# Nanobody variants against odorant-binding protein 18a

The target was odorant-binding protein 18a from the ananassae subgroup, possibly a single domain of it.

Target: MAVPRHSLVCLSFLLSFTICFAAEDCLKVYNLTSKKVESVPPSTPVSEVPHNIKCYSRCIIDEYFGDDDKIDLKRLENRARDDEKVILADCKQKYDDDSSDRCDYAYKIIQCLYLGRVN

Starting nanobody (both chains numbered sequentially): QVQLVESGGGLVQAGGSLRLACIASGRTFSILSMAWFRQAPGKEREFVAAIIIIFLRKYYGESVKGRFTISRDNAKNTVYLQMNRLKPEDTAVYFCAADRSLFTRAGKPDSYDFWGQGTQVTVSS

Modelled complex:
């Protein structure tokens, strides 16, 4: 069974604003509590992270994934500095050809970005 | 496109507590970090607390560690700041901030694209 893709749901009311809701609650979709996600240090080896927590992270950043199910640099728009773009490109070079499932891939990229920034 | 509204500020005696709320509305999808900053008259804006939503990691400014707690409603639209053991030095306008970047640096104001109007907290001695 395919993993659900989250999308923006926009509702229009007749005389008022178009209301756009964020993607589905990623904690609910993957049967998680905030406390469970918080219990996993970001430096935890990816193979040791529960799969549904990796899927939570993939869900949170869904907006940045392109049609090939990889992080798409164009979706960053102008919100990344030049040094951050270099970090992302290095992380993509490392993991884009990895034969991981979509949740594992997302978590590897996010962890790579996190560890690249902290130090 | 994202609007942030703070509430819960007011006047409180030293040693007291307040709970601030920040409600996000509009295009709130993909908000990846939310934070509180504060500014006292004549001072630069100071980092108070942040939550990085990808890992639900919390960060605190040095002057508030152990007294303030940031938390997030599971519905994703509201962030709280519980402020305990308040001191006169905590008197400031408190601002909520949010960002959608994968690269947000928690304590850096220029990492945040969206800001509320602020709520006044006054701690009397």
């Amino acid at each position: 069974m395919a993993v659900p893709r989250h999308s923006l749901v926009c509702l229009s009311f007749l005389l008022s604003f178009t209301i756009c809701f964020a993607a589905e609650d990623c904690l609910k979709v993957y049967n998680l509590t905030s406390k469970k996600v918080e219990s996993v240090p970001p430096s935890t080896p990816v193979s040791e992270v529960p799969h549904n927590i990796k899927c939570y992270s993939r869900c949170i950043i869904d907006e940045y994934f392109g049609d090939d199910d990889k992080i798409d640099l164009k979706r960053l728009e102008n919100r990344a500095r030049d040094d951050e773009k270099v970090i992302l490109a290095d992380c993509k070079q490392k993991y884009d050809d990895d034969s991981s499932d979509r949740c594992d891939y997302a978590y590897k990229i996010i962890q790579c970005l996190y560890l690249g920034r902290v130090n | 496109q994202v609007q942030l509204v703070e509430s819960g500020g007011g006047l409180v005696q030293a040693g007291g507590s307040l709970r601030l709320a920040c409600i996000a509305s509009g295009r709130t999808f993909s908000i990846l970090s939310m934070a509180w900053f504060r500014q006292a008259p004549g001072k630069e804006r100071e980092f108070v607390a942040a939550i990085i939503i990808i890992f639900l990691r919390k960060y605190y400014g040095e002057s508030v560690k152990g007294r303030f707690t940031i938390s997030r409603d599971n519905a994703k639209n509201t962030v709280y700041l519980q402020m305990n053991r308040l001191k006169p030095e905590d008197t400031a306008v408190y601002f909520c901030a949010a960002d959608r970047s994968l690269f947000t640096r928690a304590g850096k104001p220029d990492s945040y694209d969206f800001w509320g109007q602020g709520t006044q907290v006054t701690v009397s001695s």

All structures and binding effects described here were computed, and none were measured.

## 1. F29W+K58N+L102V+R105Y

Binder F29 lay against target E63, K58 formed a salt bridge with target E38, L102 packed against target I61, Y64, L76 and L113, and R105 sat near the like-charged target R81. F29W+K58N+L102V+R105Y was predicted to reduce affinity greatly. No reliable pose emerged. The shorter valine may have underfilled a hydrophobic site, but no mutation was isolated.

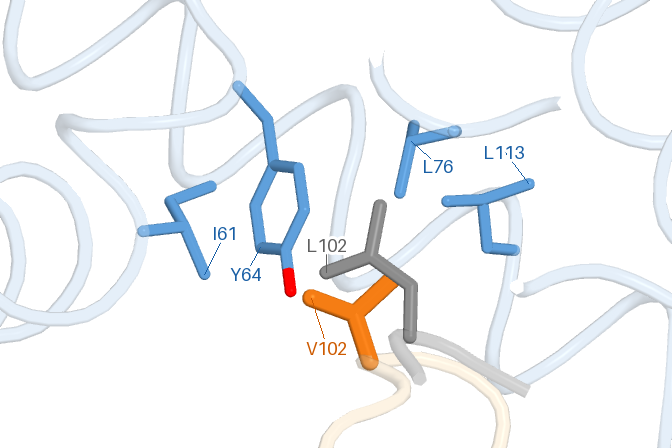
L102V with target I61, Y64, L76 and L113; the old side chain is gray, the new one orange and target residues blue. Only one of the repeated predictions is pictured each time, with dashes for its possible hydrogen bonds; some don't hold up in repeat predictions, and the text doesn't count them.

## 2. L56A+R57L

In CDR2, L56 contacted target S34, V37, E38 and Y56, while R57 rested on target P42. With L56A+R57L, the predicted hold on the target was looser. A56 reached only V37 and E38, probably being too small to cover the patch. L57 added target Y114, but binder K58 lost its salt bridge, and binder I54 its backbone hydrogen bond to target S57.

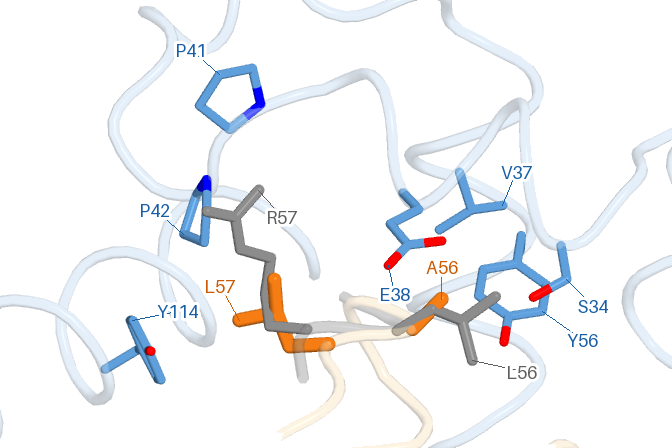
L56A+R57L with target S34, V37, E38, P42, Y56 and Y114.

## 3. L32N+R57K+R100I+L102A

Binder L32 and L102 both contacted target I61 and Y64, R57 touched target P42, and the R100 backbone hydrogen-bonded to Y64. When L32N+R57K+R100I+L102A was introduced, predicted binding declined steeply. The complex could not be modelled confidently. Removing two leucines from one hydrophobic surface was a plausible cause.

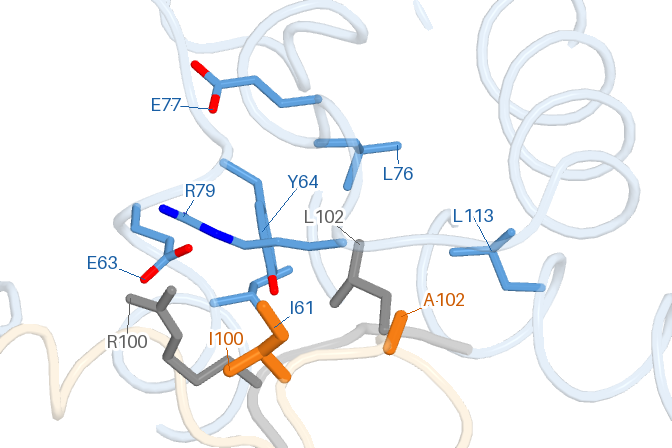
L102A and R100I with target I61, Y64, L76, R79 and L113.

## 4. R57V+K58L+S101L+D110G

Binder R57 and K58 engaged target P42 and E38, respectively; S101 grazed target Y64 and R79, and D110 had no stable partner. R57V+K58L+S101L+D110G was predicted to bind more weakly than the working design. In a shifted pose, L101 packed against target R79 and A80, and G110 brushed target R81. V57 scarcely reached P42 and L58 made no lasting contact, so CDR2 losses may have outweighed the CDR3 gains.

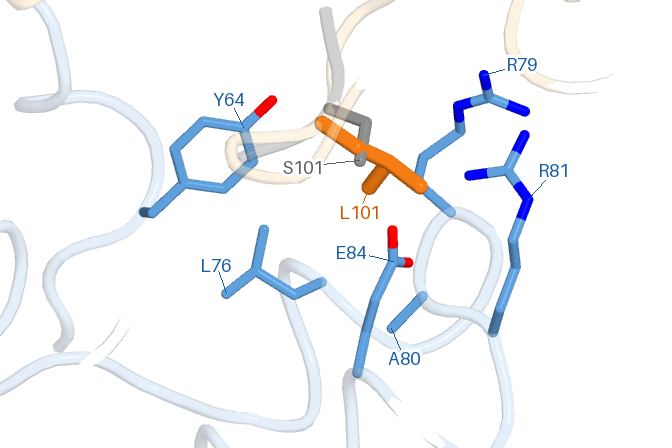
S101L with target Y64, R79, A80 and R81.

## 5. G26F+L56R+F103Y+T104E

Binder G26 had no steady partner, and L56 covered the patch around target V37. F103 packed against target L76, A80, E84, L113 and R117, and its backbone and that of T104 bonded to R117. G26F+L56R+F103Y+T104E was an affinity-reducing change in the model. The pose moved, and F26 remained unengaged. R56 hydrogen-bonded to target S34 and Y56, and E104 met target Y114. Y103 bonded to the E84 backbone but packed only against E84 and L113, suggesting that a hydroxyl suited this partly hydrophobic site poorly.

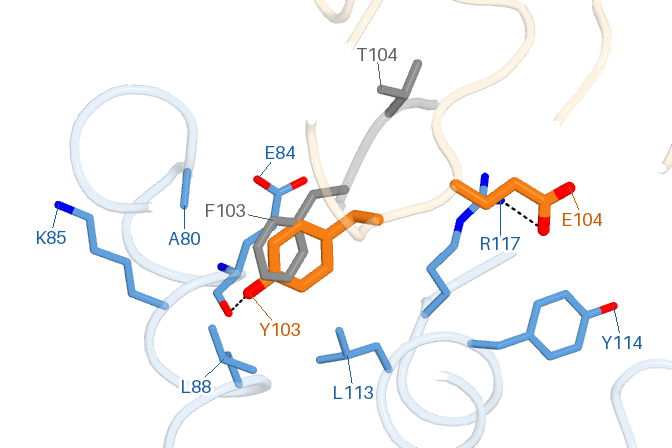
F103Y and T104E with target A80, E84, L113, Y114 and R117.

## 6. T28D+I54P+L56F+F103P

Binder T28 lacked a partner, while I54 contacted target I61 and I110 and bonded through its backbone to target S57. L56 and F103 occupied the sites around target V37 and L113. T28D+I54P+L56F+F103P loosened the predicted grip. In an altered pose, D28 grazed target A23 and F56 added target L27, but P54 kept only I110 and P103 only L113. Proline lacks an amide hydrogen, which may explain the loss of both residues' backbone bonds.

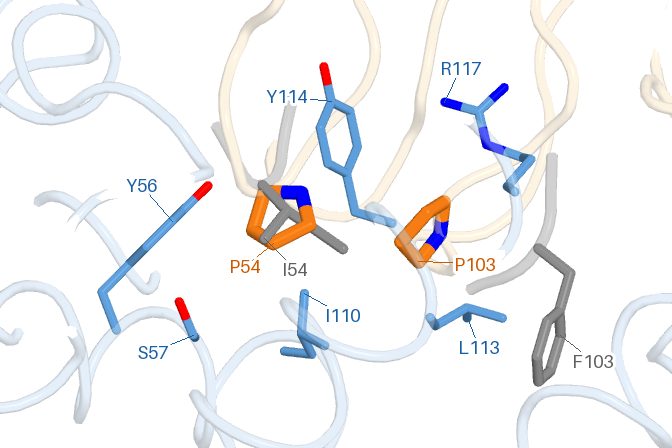
F103P and I54P with target Y56, S57, I110, L113 and R117, the old binder being laid onto the new pose.

## 7. F55E+F103I

Binder F55 sat among target P42, Y107, I110 and Y114, and F103 lay against target L113 and its neighbors. The computed outcome of F55E+F103I was a decline in binding. As the pose shifted, E55 retained only I110 and formed a salt bridge with target R117, while I103 contacted target E84 and I87. The new charge pair apparently could not replace two aromatic rings.

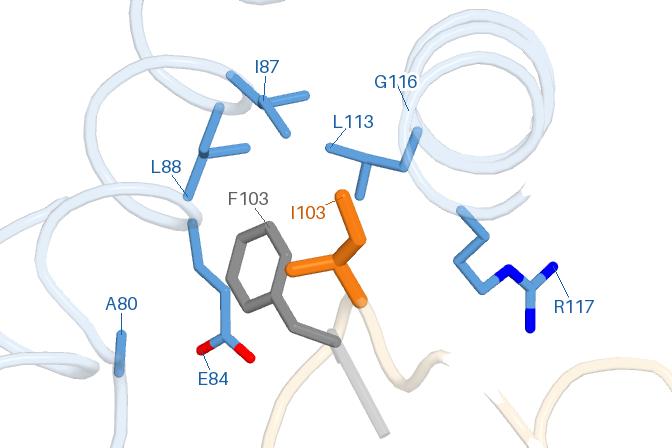
F103I with target A80, E84, I87, L113 and R117.

## 8. L56A+R57A

Binder L56 spanned target S34, V37, E38 and Y56, and R57 lay on target P42. Against the working design, L56A+R57A was expected to bind more weakly. A56 retained only E38, A57 brushed target P42 and Y114, and binder I54 lost its backbone bond. As in variant 2, shortening position 56 probably sacrificed useful packing.

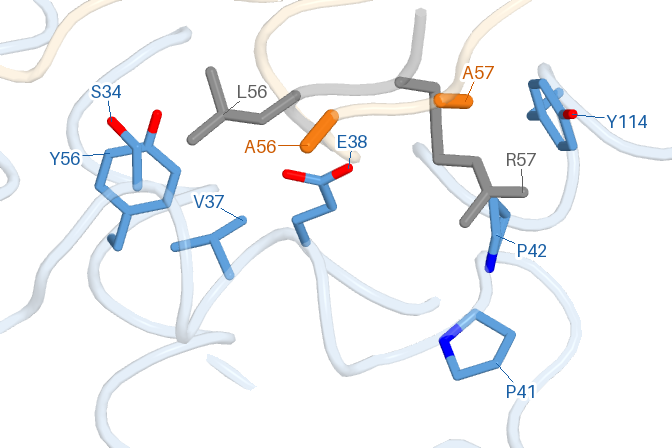
L56A+R57A with target S34, V37, E38, P42 and Y56.

## 9. T28S+L56P+R57A+R100F

Binder T28 was unengaged, L56 and R57 covered the V37 patch and P42 of the target, and R100 bonded to target Y64 close to the positive target R79. T28S+L56P+R57A+R100F lowered predicted affinity. The binder repositioned, with S28 still free and F100 making backbone bonds to Y64 and R79. P56 kept only V37 and A57 hardly met P42, so relief of charge repulsion seemingly did not offset thinner CDR2 packing.

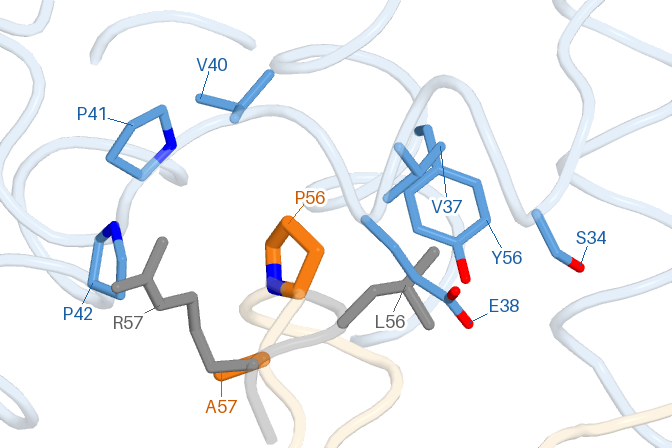
L56P and R57A with target S34, V37, E38, P42 and Y56.

## 10. S30R+L56M

In CDR1, S30 hydrogen-bonded to target E63; in CDR2, L56 contacted target S34, V37, E38 and Y56. S30R+L56M tightened the predicted hold and became the working design. R30 packed against target I60, reached the backbone of target E24 and bonded to E63 through its own backbone. M56 kept the leucine's partners and added target L27. The greater reach of either side chain may have helped, despite loss of the binder's K58 salt bridge and I54 backbone bond.

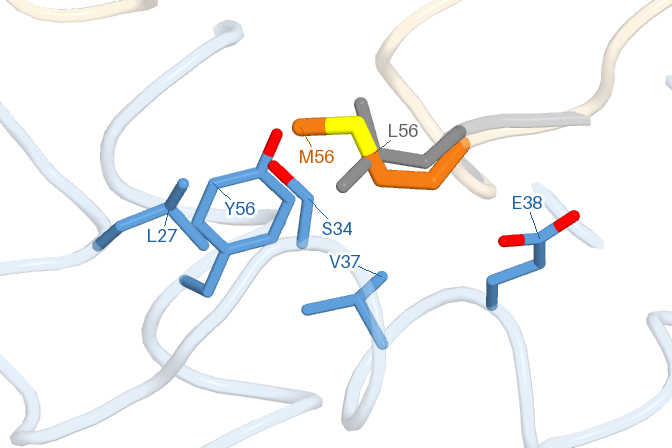
L56M with target L27, S34, V37, E38 and Y56.

## 11. F29L+F55L

Binder F29 now only skimmed target V9 and E63, whereas F55 contacted target P42, Y107, I110 and Y114. With F29L+F55L, modelled binding declined. L29 had no stable contact, and L55 kept only Y107 and I110. Hydrophobicity alone seemed insufficient at position 55, where the ring had also reached P42 and Y114.

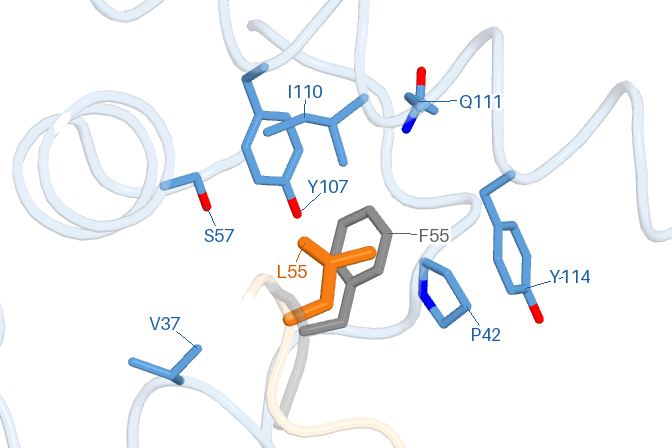
F55L with target P42, Y107, I110 and Y114.

## 12. G26S+R105Y

Binder G26 had no steady partner, and R105 lay near target R81. G26S+R105Y and the working design were predicted to bind about equally, and the mutations were not kept. S26 stayed unengaged, while Y105 hydrogen-bonded to target D83 and R117 and packed against the latter. The contacts did not explain why this brought no gain.

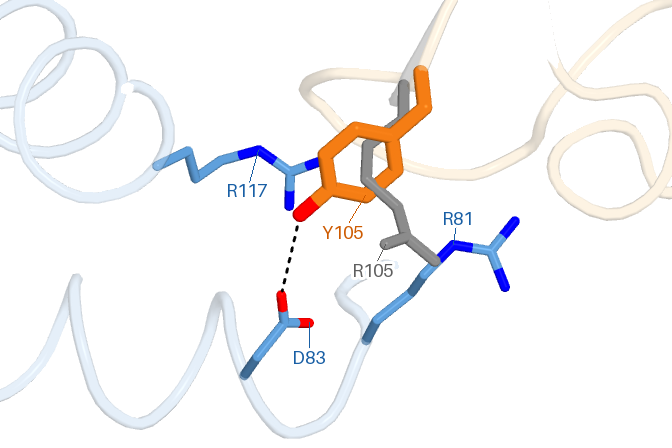
R105Y with target R81, D83 and R117.

## 13. F55A+S101A

Binder F55 filled the site lined by target P42, Y107, I110 and Y114, while S101 lightly touched target Y64 and R79. F55A+S101A was a strongly affinity-reducing change in the prediction. The pose shifted, leaving A55 just brushing Y114 and A101 just brushing R79. Because the serine had made so little contact, losing the ring was the likelier cause.

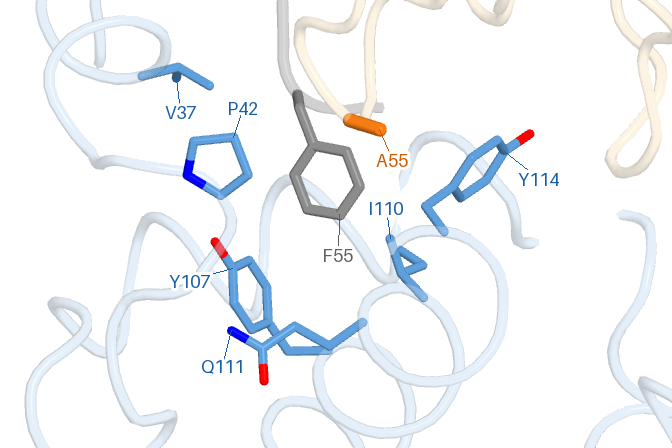
F55A with target P42, Y107, I110 and Y114.

## 14. T104E+D113Q

In CDR3, the T104 backbone bonded to target R117, and D113 grazed target R79. T104E+D113Q gave a tighter computed hold and was carried forward. In a shifted pose, E104 packed against target Y114, and Q113 still only grazed R79. Binder F103 lost its backbone bond to R117, but binder R105 gained a salt bridge with target E84 and a bond to the R79 backbone. The benefit may have come from this loop rearrangement; T104E had also appeared in variant 5, so it did not guarantee a gain.

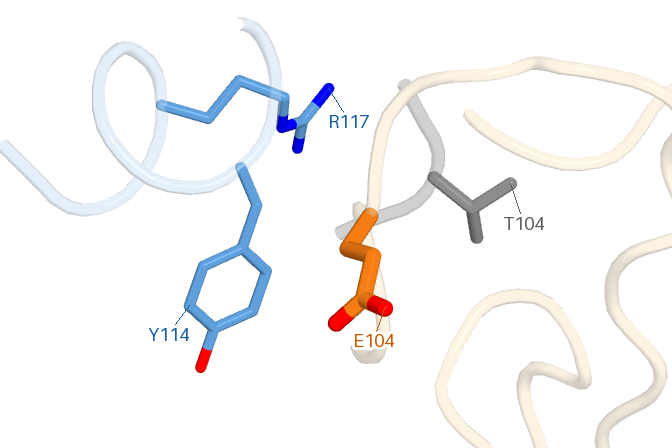
T104E with target Y114 and R117.

## 15. R30I+F103S

Binder R30 packed against target I60 and bonded to the backbones of target E24 and I60, while F103 contacted target A80, E84 and L113. R30I+F103S produced a large decline in predicted binding. The pose changed, and I30 merely rested on target E63. S103 hydrogen-bonded to E84 and touched target R117 but left A80 and L113. Losing both the arginine's bonds and the ring's hydrophobic packing probably contributed.

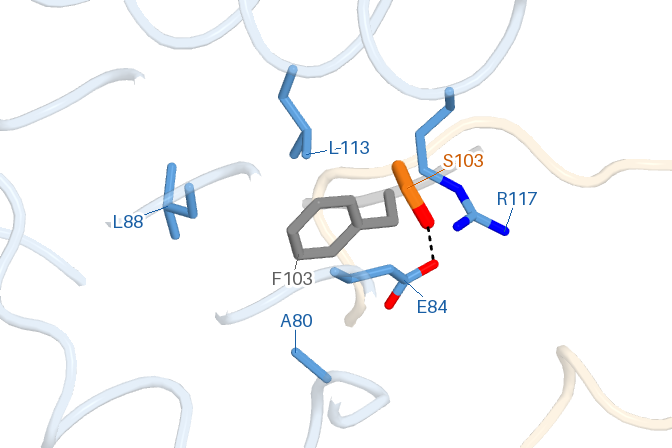
F103S with target A80, E84, L113 and R117.

## 16. F29S+L32P+K58T+G107P

Binder F29 skimmed target E24 and E63, L32 contacted target I60, and K58 and G107 had no lasting partners. F29S+L32P+K58T+G107P was predicted to bind more tightly than the working design and replaced it. S29 hydrogen-bonded to E63, plausibly a better match for a carboxylate than the ring. P32, T58 and P107 made no steady contact, although the prolines may have shaped their loops. In the new pose, binder D99 formed a salt bridge with target R81, while F55 lost target Y107 and M56 lost target L27 and E38. No single mutation could be credited.

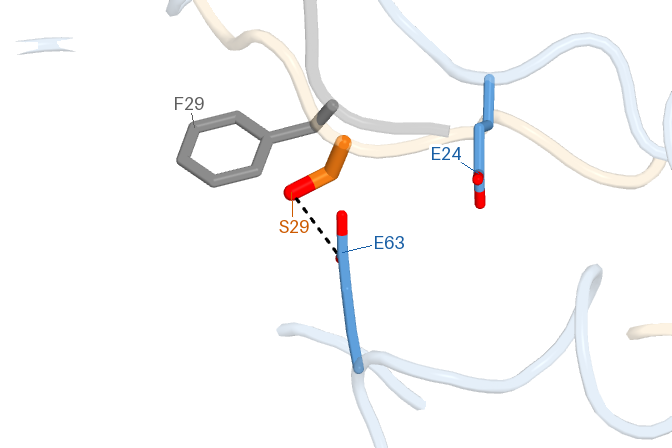
F29S with target E24 and E63.

## Final design and target preferences

The best design carried F29S+S30R+L32P+L56M+K58T+T104E+G107P+D113Q. Its interface was modelled with confidence, and it was predicted to bind far better than the starting nanobody.

Final design: QVQLVESGGGLVQAGGSLRLACIASGRTSRIPSMAWFRQAPGKEREFVAAIIIIFMRTYYGESVKGRFTISRDNAKNTVYLQMNRLKPEDTAVYFCAADRSLFERAPKPDSYQFWGQGTQVTVSS

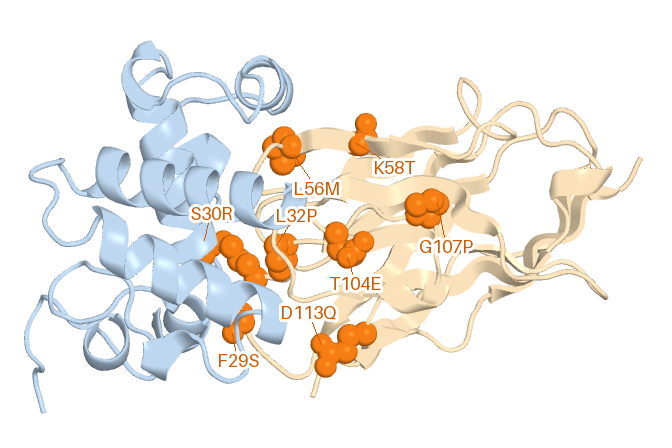
The whole final complex, with the target pale blue, the binder pale orange and side chains differing from the start as orange spheres.

The predictions favored a hydrophobic center. Binder F55 covered target P42, I110 and Y114; F103 met target I110, L113, Y114 and R117; and L102 contacted target I61, Y64 and L113. Every variant replacing one of these three fared worse, though always alongside other mutations. Binder I53 and I54 added packing around target I60, and position 56 appeared to suit a flexible nonpolar chain, leucine or methionine, against target S34 and V37.

Around this center, the predictions favored complementary polar groups: binder S29 at target E63, S101 at target E84 and R117, D99 at target R81, and E104 at both R81 and R117. Long arginine side chains served at binder position 30, against target I60, and position 57, against target E38. The original K58 salt bridge was dispensable. The results argued against shrinking binder positions 55, 56, 102 or 103, and against trading their packing for an isolated hydrogen bond or salt bridge.